Interviewer: The target is a DUF3124 domain-containing protein from Cyanophyceae, possibly a single domain: MRLGGLIAVGLMAACAPSPPRSTAPNPMPTTGVPLGLAVNPNVTEIAPDQLPPVAQGQVVYVPVYSEIYDFGPSRPFQLTATLSLRNTDPVHPIFVEAVDYYDSSGTLVTAYLSQPLKLGPLASTAVVVESGNTFGGSGANFLVTWRAATSVSDPVIEAVMISTASQQGVSFLSLGRVIEER

The starting minibinder has 72 residues: SFKIAIVAMILIALMREDRRSAEQDIAYARGYLSPELMEVIDRYAKAVFEGGSEEEQQRLHREVVRVFGEEQ

A model of the two together, with the target as the first chain:
């Protein structure tokens, strides 16, 4: 028996459709796309061949939790993770090269950037992990890779987990940890 | 889900007591979030920057998440 349904009719190619005509005052950001892309002039895509040489950079590991124990209910709360990236340098841009999400087995689930991002001075962005993409349980993570063309203050890279299904308002922070200086 | 990102950025800025980021993120959010949620956010920011107790700040933090969750 073959999976003829795999006929790769995945021709639901989102990249082919024309952009929707916007009639709203502010464009609505889309899921999985970095917050502010296309509307914030300090959050822009650049081509990989336009990245500066690495004068400073890091690989940052950010633990992600898609569920937590609460010790009360018979099942854990499901969580939505949002990765926050903040350029803390007041003068210089930083360049985010990759935002990659791994499950608890260490398997790459999602590469969130199709192109590097330039974050202008003091600019920030965010990436949301959809609950449908959160098979990592309590052992998933982001790996974030960034560089700068000069010495800059280290960016703040961290996640907040929010229970979108909880009426009790559960949230907490997961801090990024530098695992490589570049 | 983009509203999740907006709320998350505000919460992080307030937990870090980062006034500049909080003011910028809150101003951005008014174009997207309900007036009810924005009122709770404004109260939380006031508690953070104008001397609210740690207990009051934690309560308002949870209230933001709760109100947001009810609107989803």
């Amino acid at each position: 028996m073959r999976l003829g349904g795999l006929i790769a009719v995945g021709l639901m190619a989102a990249c082919a459709p024309s952009p929707p005509r916007s009639t709203a005052p502010n464009p609505m950001p889309t899921t999985g796309v970095p917050l502010g892309l296309a509307v914030n002039p300090n959050v822009t895509e650049i081509a990989p061949d336009q990245l500066p040489p690495v004068a400073q950079g890091q690989v940052v590991y950010v633990p992600v939790y898609s569920e937590i124990y609460d010790f009360g209910p018979s099942r854990p709360f499901q969580l939505t993770a949002t990765l926050s990236l903040r350029n803390t340098d007041p003068v210089h841009p930083i360049f985010v090269e990759a935002v990659d999400y791994y499950d608890s087995s260490g398997t790459l689930v999602t590469a969130y950037l199709s192109q590097p991002l330039k974050l202008g001075p003091l600019a920030s962005t965010a990436v949301v992990v959809e609950s449908g993409n959160t098979f990592g349980g309590s052992g998933a993570n982001f790996l974030v890779t960034w560089r700068a063309a000069t010495s800059v203050s280290d960016p703040v890279i961290e996640a907040v987990m929010i229970s979108t299904a909880s009426q009790q308002g559960v949230s907490f922070l997961s801090l990024g940890r530098v695992i490589e200086e570049r | 889900s983009f509203k999740i990102a907006i709320v998350a950025m505000i919460l992080i800025a307030l937990m870090r007591e980062d006034r500049r980021s909080a003011e910028q993120d809150i101003a951005y959010a008014r174009g997207y979030l309900s007036p009810e949620l924005m009122e709770v956010i404004d109260r939380y920011a006031k508690a953070v920057f104008e001397g609210g107790s740690e207990e009051e700040q934690q309560r308002l933090h949870r209230e933001v998440v709760r109100v947001f969750g009810e609107e989803q």

Where does it sit?

Designer: Mainly its first and fourth helices lie against the target's strands and nearby loops. All structures and binding effects here are computed, not measured.

Interviewer: Binder Ile4 rests on target Thr80, and Leu11 grazes target Ile162. Is binding better or worse with Ile4Val and Leu11Phe?

Designer: Worse, most likely. No reliable pose emerges, so contacts can't explain it. The starting design remains the baseline.

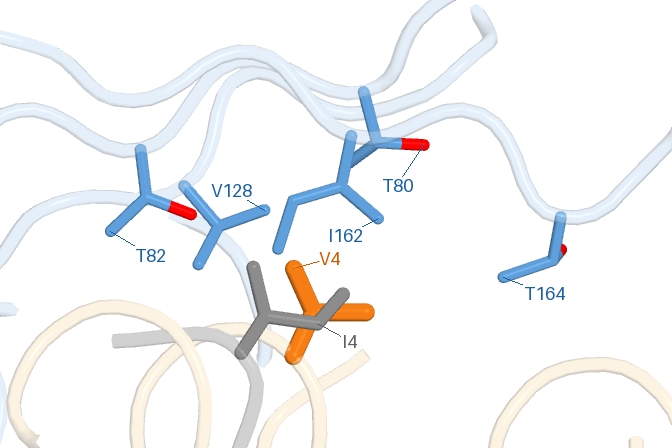
Ile4Val near target Thr80 and Val128, with the old side chain gray, the new orange and target residues blue. Each close-up shows one of several predicted models, with close polar atoms joined by dashes; some don't hold up in repeat predictions, and the text doesn't count them.

Interviewer: Phe2 touches target Pro29; Ile12 touches target Glu158, Val160 and Leu173. How do Phe2Ile and Ile12Phe rate for affinity?

Designer: Negative, most likely, and the placement is uncertain. A ring may not fit where Ile12 sits.

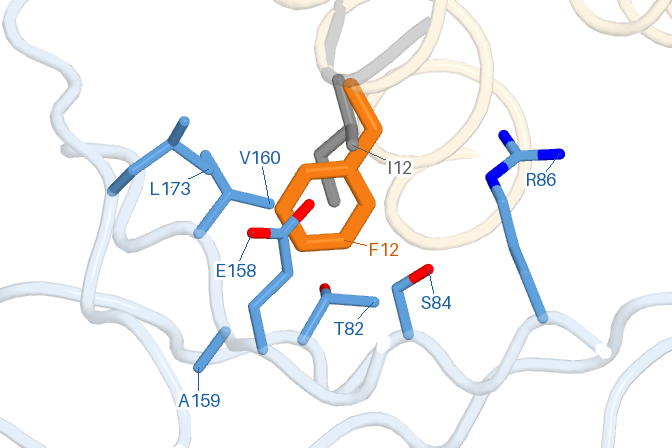
Ile12Phe laid onto the earlier pose, near target Glu158, Val160 and Leu173.

Interviewer: Arg20 meets target Leu122, and Val65 target Gly169. Do Arg20Asn and Val65Met make a stronger partner?

Designer: No, a weaker one is predicted. Without a dependable pose, the cause is unclear.

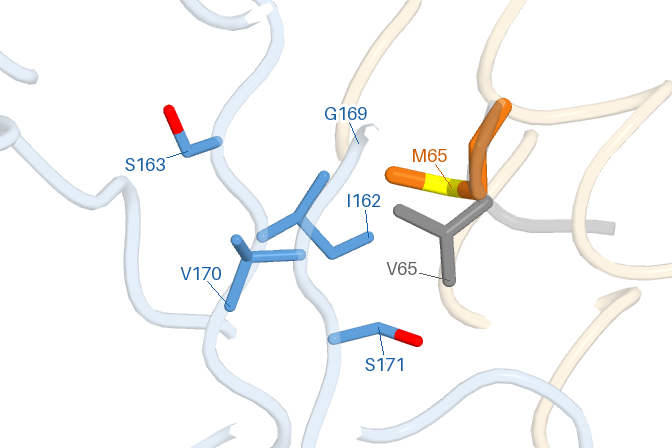
Val65Met near target Ile162 and Gly169.

Interviewer: Tyr28 brushes target Leu35, and His61 hydrogen-bonds to target Ser171. Is the variant with Tyr28Ala and His61Asn worth pursuing?

Designer: Yes, it's predicted to bind far better and becomes the baseline. Asn61 keeps the hydrogen bond, Ala28 makes no lasting contact, and binder Arg66 reaches target Gln167, while Met9 leaves target Ser124. Smaller side chains may let the helices settle, but neither mutation can be credited alone.

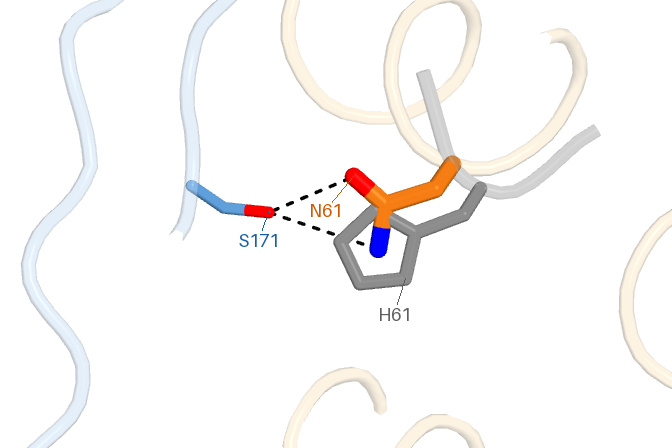
His61Asn beside target Ser171.

Interviewer: Phe2 now lies on target Leu35, and Ala8 on target Thr82. Do Phe2Gln and Ala8Gly make a better binder?

Designer: Yes, in the prediction, so both carry forward. The new residues only skim the target, but binder Ile6 gains target Leu35 and Met15 gains target Phe172. Less bulk may help the first helix seat.

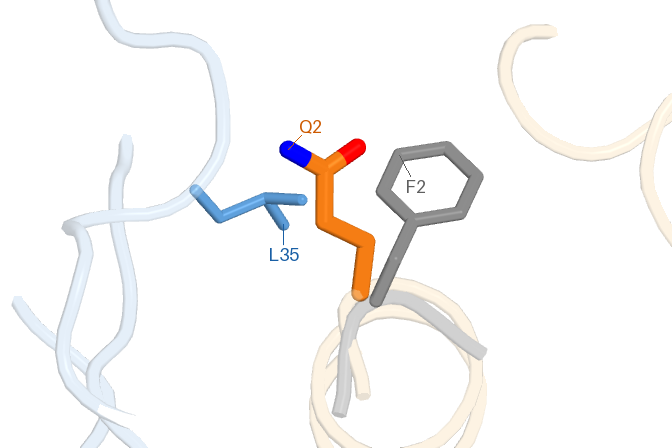
Phe2Gln beside target Leu35.

Interviewer: Arg16 forms a salt bridge with target Glu158, and Ser21 hydrogen-bonds to target Arg86. Better or worse with Arg16Leu and Ser21Lys?

Designer: Far worse, most likely. Leu16 contacts target Leu173 but cannot pair with Glu158. Lys21 hydrogen-bonds to target Ser124, yet puts positive charge against Arg86. Either could hurt.

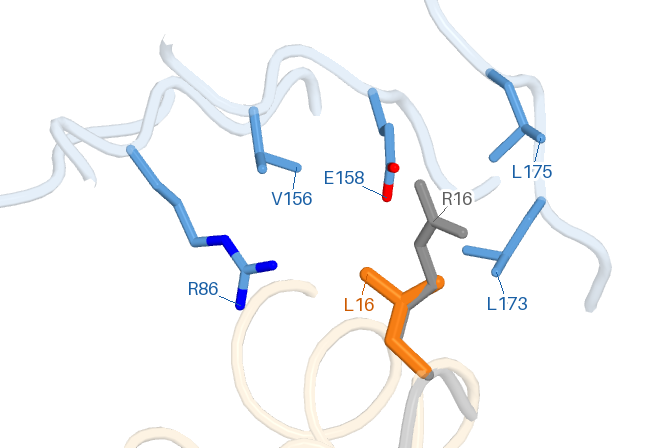
Arg16Leu near target Glu158 and Leu173.

Interviewer: Ser1 grazes target Val128 and Glu130; Ala5 sits against target Leu35. How do Ser1Ala and Ala5Lys rate?

Designer: Strongly negative, most likely. Ala1 loses contact. Lys5 keeps Leu35, adds target Ala126 and Val128, and hydrogen-bonds to target Val33's backbone. Its bulk may crowd the site despite those gains.

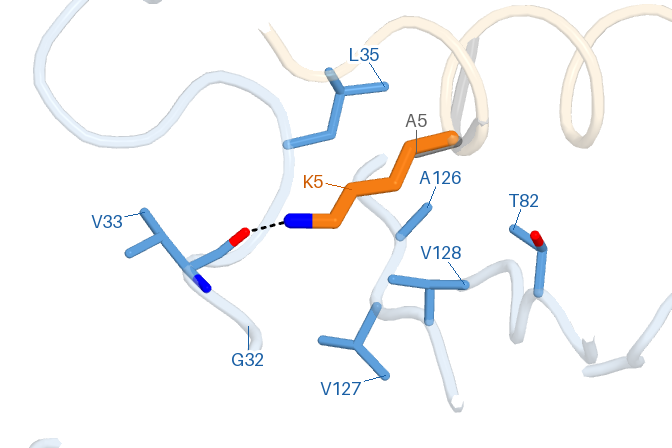
Ala5Lys among target Val33, Leu35, Ala126 and Val128.

Interviewer: Gly31 has no stable target contact, and Phe68 leans on target Ile162. Do Gly31Lys and Phe68Ile give a stronger partner?

Designer: Yes, a stronger one is predicted, and it's the new baseline. Lys31 stays clear, Ile68 lightly touches target Ile162 and Thr164, and binder Ile4 leaves target Thr80. The contacts don't explain the gain.

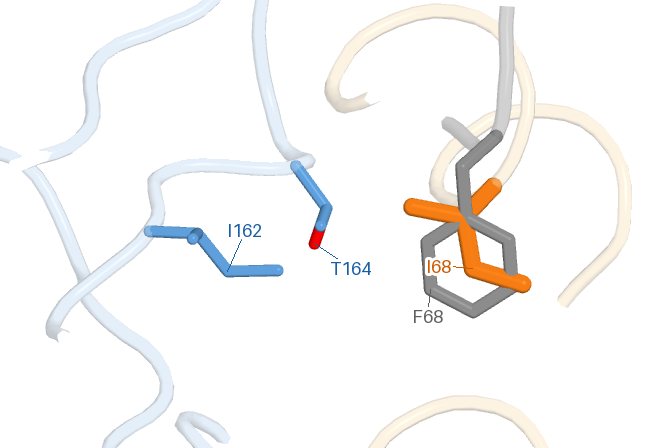
Phe68Ile near target Ile162 and Thr164.

Interviewer: Ser1 skims target Thr31, Val128 and Glu130; Met15 covers target Phe172 and Leu173. Are Ser1Pro and Met15Tyr worth pursuing?

Designer: No, predicted binding is worse. Pro1 only grazes Val128. Tyr15 hydrogen-bonds to target Ser171 and keeps Leu173 but loses Phe172. A polar ring may suit this patch poorly.

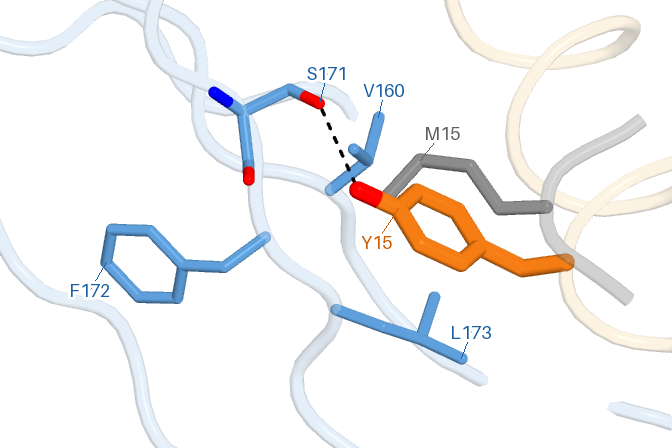
Met15Tyr near target Ser171, Phe172 and Leu173.

Interviewer: Leu11 brushes target Ile162, and Gly69 target Thr164. Do Leu11Ile and Gly69Ser make a better binder?

Designer: No, a poorer one, as modelled. Ile11 makes only light contact. Ser69 meets Thr164 and hydrogen-bonds to target Ser163's backbone, but binder Met15 loses target Phe172, perhaps reflecting a less favorable seating.

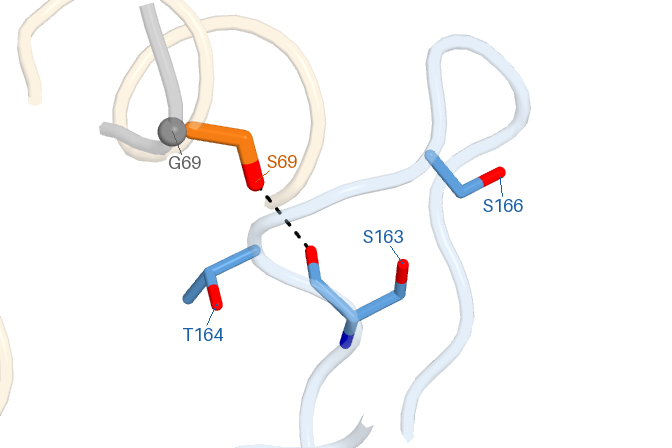
Gly69Ser beside target Ser163 and Thr164.

Interviewer: Ala5 contacts target Leu35, while Gly8 skims target Thr82 and Val160. Better or worse with Ala5Leu and Gly8Val?

Designer: Much worse, most likely, with no trustworthy pose. Two larger side chains on one helix face could hold it off the strands.

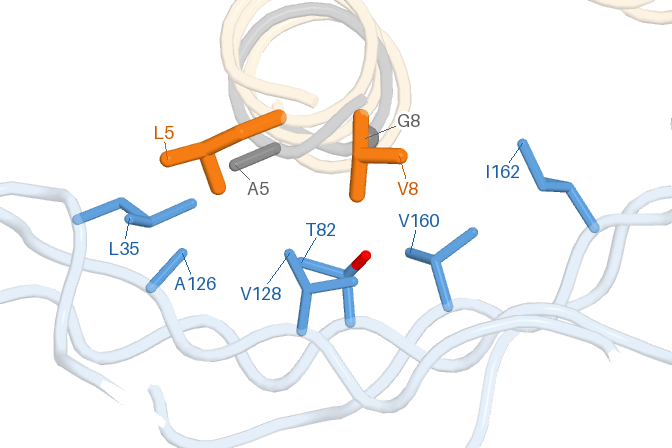
Ala5Leu and Gly8Val near target Leu35, Thr82 and Val160.

Interviewer: Ile6 touches target Leu35, and Arg62 target Gln168. How do Ile6Val and Arg62Glu rate?

Designer: Null, most likely, so the baseline stands. Val6 keeps Leu35 and Glu62 shifts to target Gly169. Both positions appear tolerant, even with the charge reversal at 62.

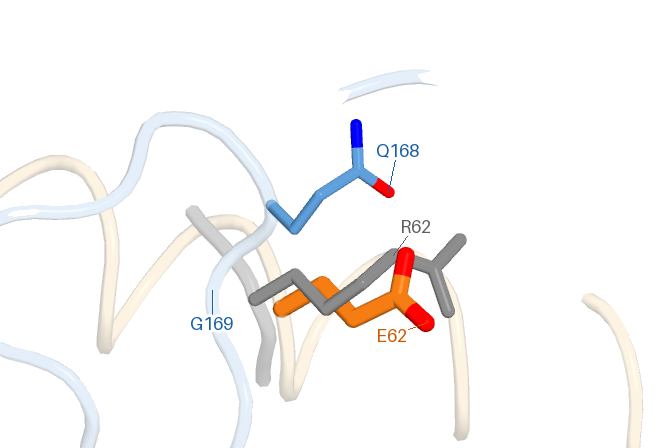
Arg62Glu beside target Gln168 and Gly169.

Interviewer: Met15 rests on target Phe172 and Leu173, and Tyr32 brushes target Val39. Do Met15Arg and Tyr32Lys give a stronger partner?

Designer: No, a far weaker one is expected. Arg15 keeps Leu173 and trades Phe172 for a hydrogen bond to target Ser171, while Lys32 loses contact. Charge on this hydrophobic patch may be costly.

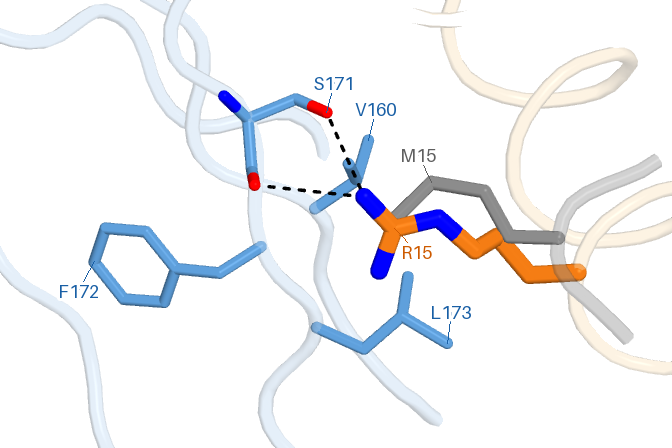
Met15Arg near target Ser171, Phe172 and Leu173.

Interviewer: Met9 lies on target Ser84 and Ala126. Is Met9His worth pursuing, together with Met15Leu at that same Phe172 and Leu173 patch?

Designer: Not for binding; the prediction is about unchanged, so the baseline stays. His9 hydrogen-bonds to target Ser84, Arg86 and Ser124. Leu15 keeps only Leu173, so Phe172 may be dispensable, unless the two mutations offset each other.

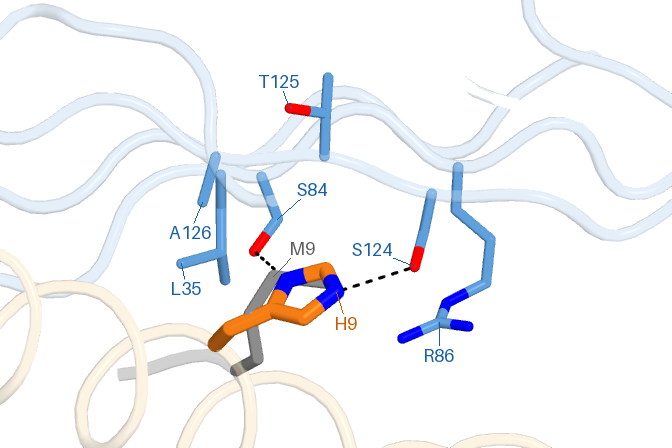
Met9His among target Ser84, Arg86 and Ser124.

Interviewer: Ala5 meets target Leu35; Arg16 pairs with target Glu158 and touches target Leu173. Do Ala5Ile and Arg16Met make a better binder?

Designer: No, a far poorer one is predicted. Ile5 adds target Val128, but binder Ile4 and Ile6 lose their grip on Val128 and Leu35, suggesting crowding. Met16 keeps both neighbors and adds target Leu175, yet the salt bridge is gone.

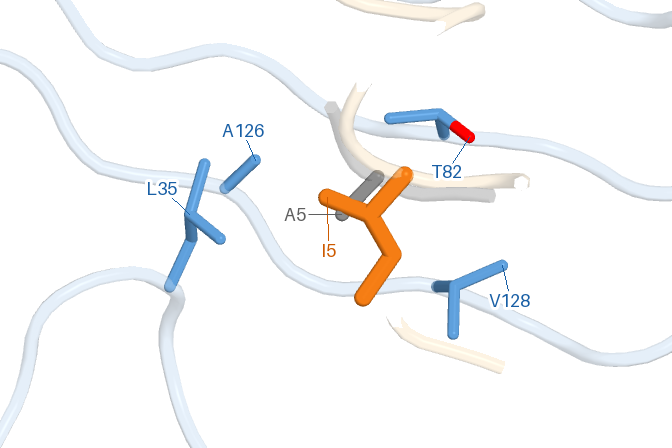
Ala5Ile near target Leu35 and Val128.

Interviewer: Ser1 grazes target Thr31, Val128 and Glu130, and Ile68 target Ile162 and Thr164. Better or worse with Ser1Arg and Ile68Lys?

Designer: Far worse, most likely. Arg1 lies against target Thr30 and Thr31, while Lys68 has no lasting contact. Position 68 may need a nonpolar side chain, though Arg1 could share the blame.

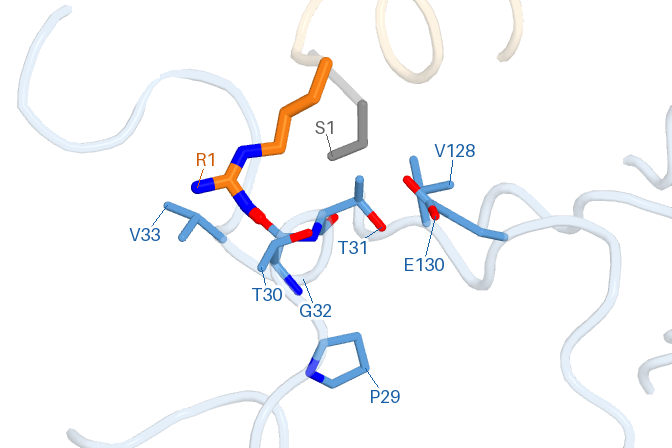
Ser1Arg near target Thr30 and Thr31.

Interviewer: Asn61 hydrogen-bonds to target Ser171, and Arg66 just reaches target Gln167. How do Asn61Ser and Arg66Tyr rate?

Designer: Negative, most likely. Ser61 merely brushes Ser171, perhaps too short for the bond. Tyr66 skims target Gln167 and Gly169, and binder Met15 loses target Phe172.

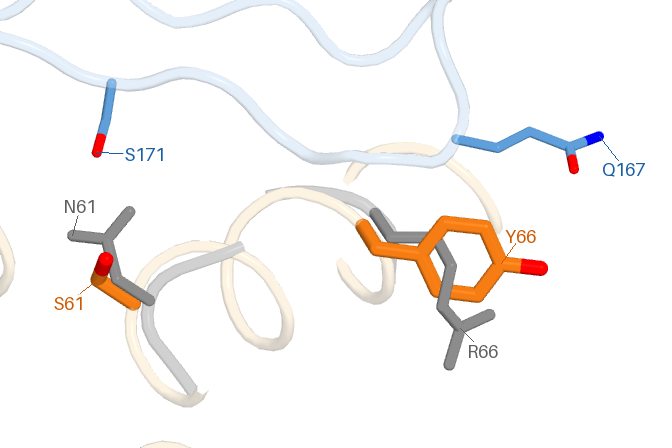
Arg66Tyr and Asn61Ser near target Gln167 and Ser171.

Interviewer: Which design comes out best overall?

Designer: The one carrying Phe2Gln, Ala8Gly, Tyr28Ala, Gly31Lys, His61Asn and Phe68Ile. It's predicted to bind far better than the start, with a confidently modelled interface: SQKIAIVGMILIALMREDRRSAEQDIAAARKYLSPELMEVIDRYAKAVFEGGSEEEQQRLNREVVRVIGEEQ

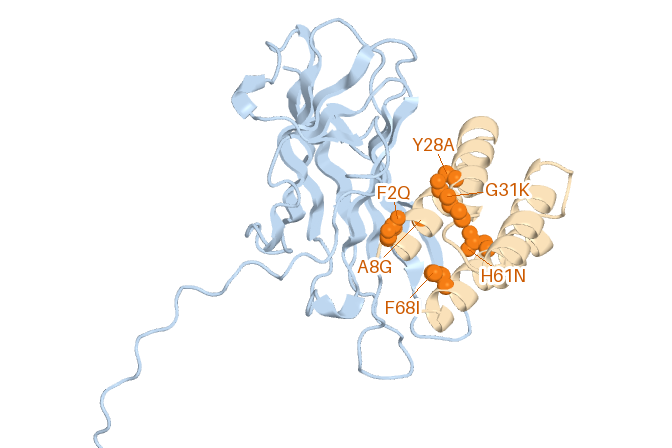
The final complex, target pale blue and binder pale orange, with side chains that differ from the start as orange spheres.

Interviewer: What does this target want from a binder?

Designer: Mutations come in pairs, so single-position lessons are inferences. The predictions favor a close-fitting first helix: small residues at binder positions 5 and 8, Ile4 on target Val128, and isoleucine or valine at 6 on target Leu35. Methionine or histidine at 9 appears to suit target Ser84 and Ala126. Ile12 covers target Val160 and Leu173, with methionine or perhaps leucine at 15 alongside.

The favored design also pairs binder Arg16 with target Glu158, Asp25 with target Arg86, and Asn61 with target Ser171. Val65 rests on target Ile162 and Gly169, with nonpolar Ile68 nearby.

The predictions argue against bulk at 5 and 8, rings at 11 and 12, tyrosine or arginine at 15, lysine at 68, and giving up Arg16's salt bridge. Extra hydrogen bonds alone are no guarantee of better predicted binding.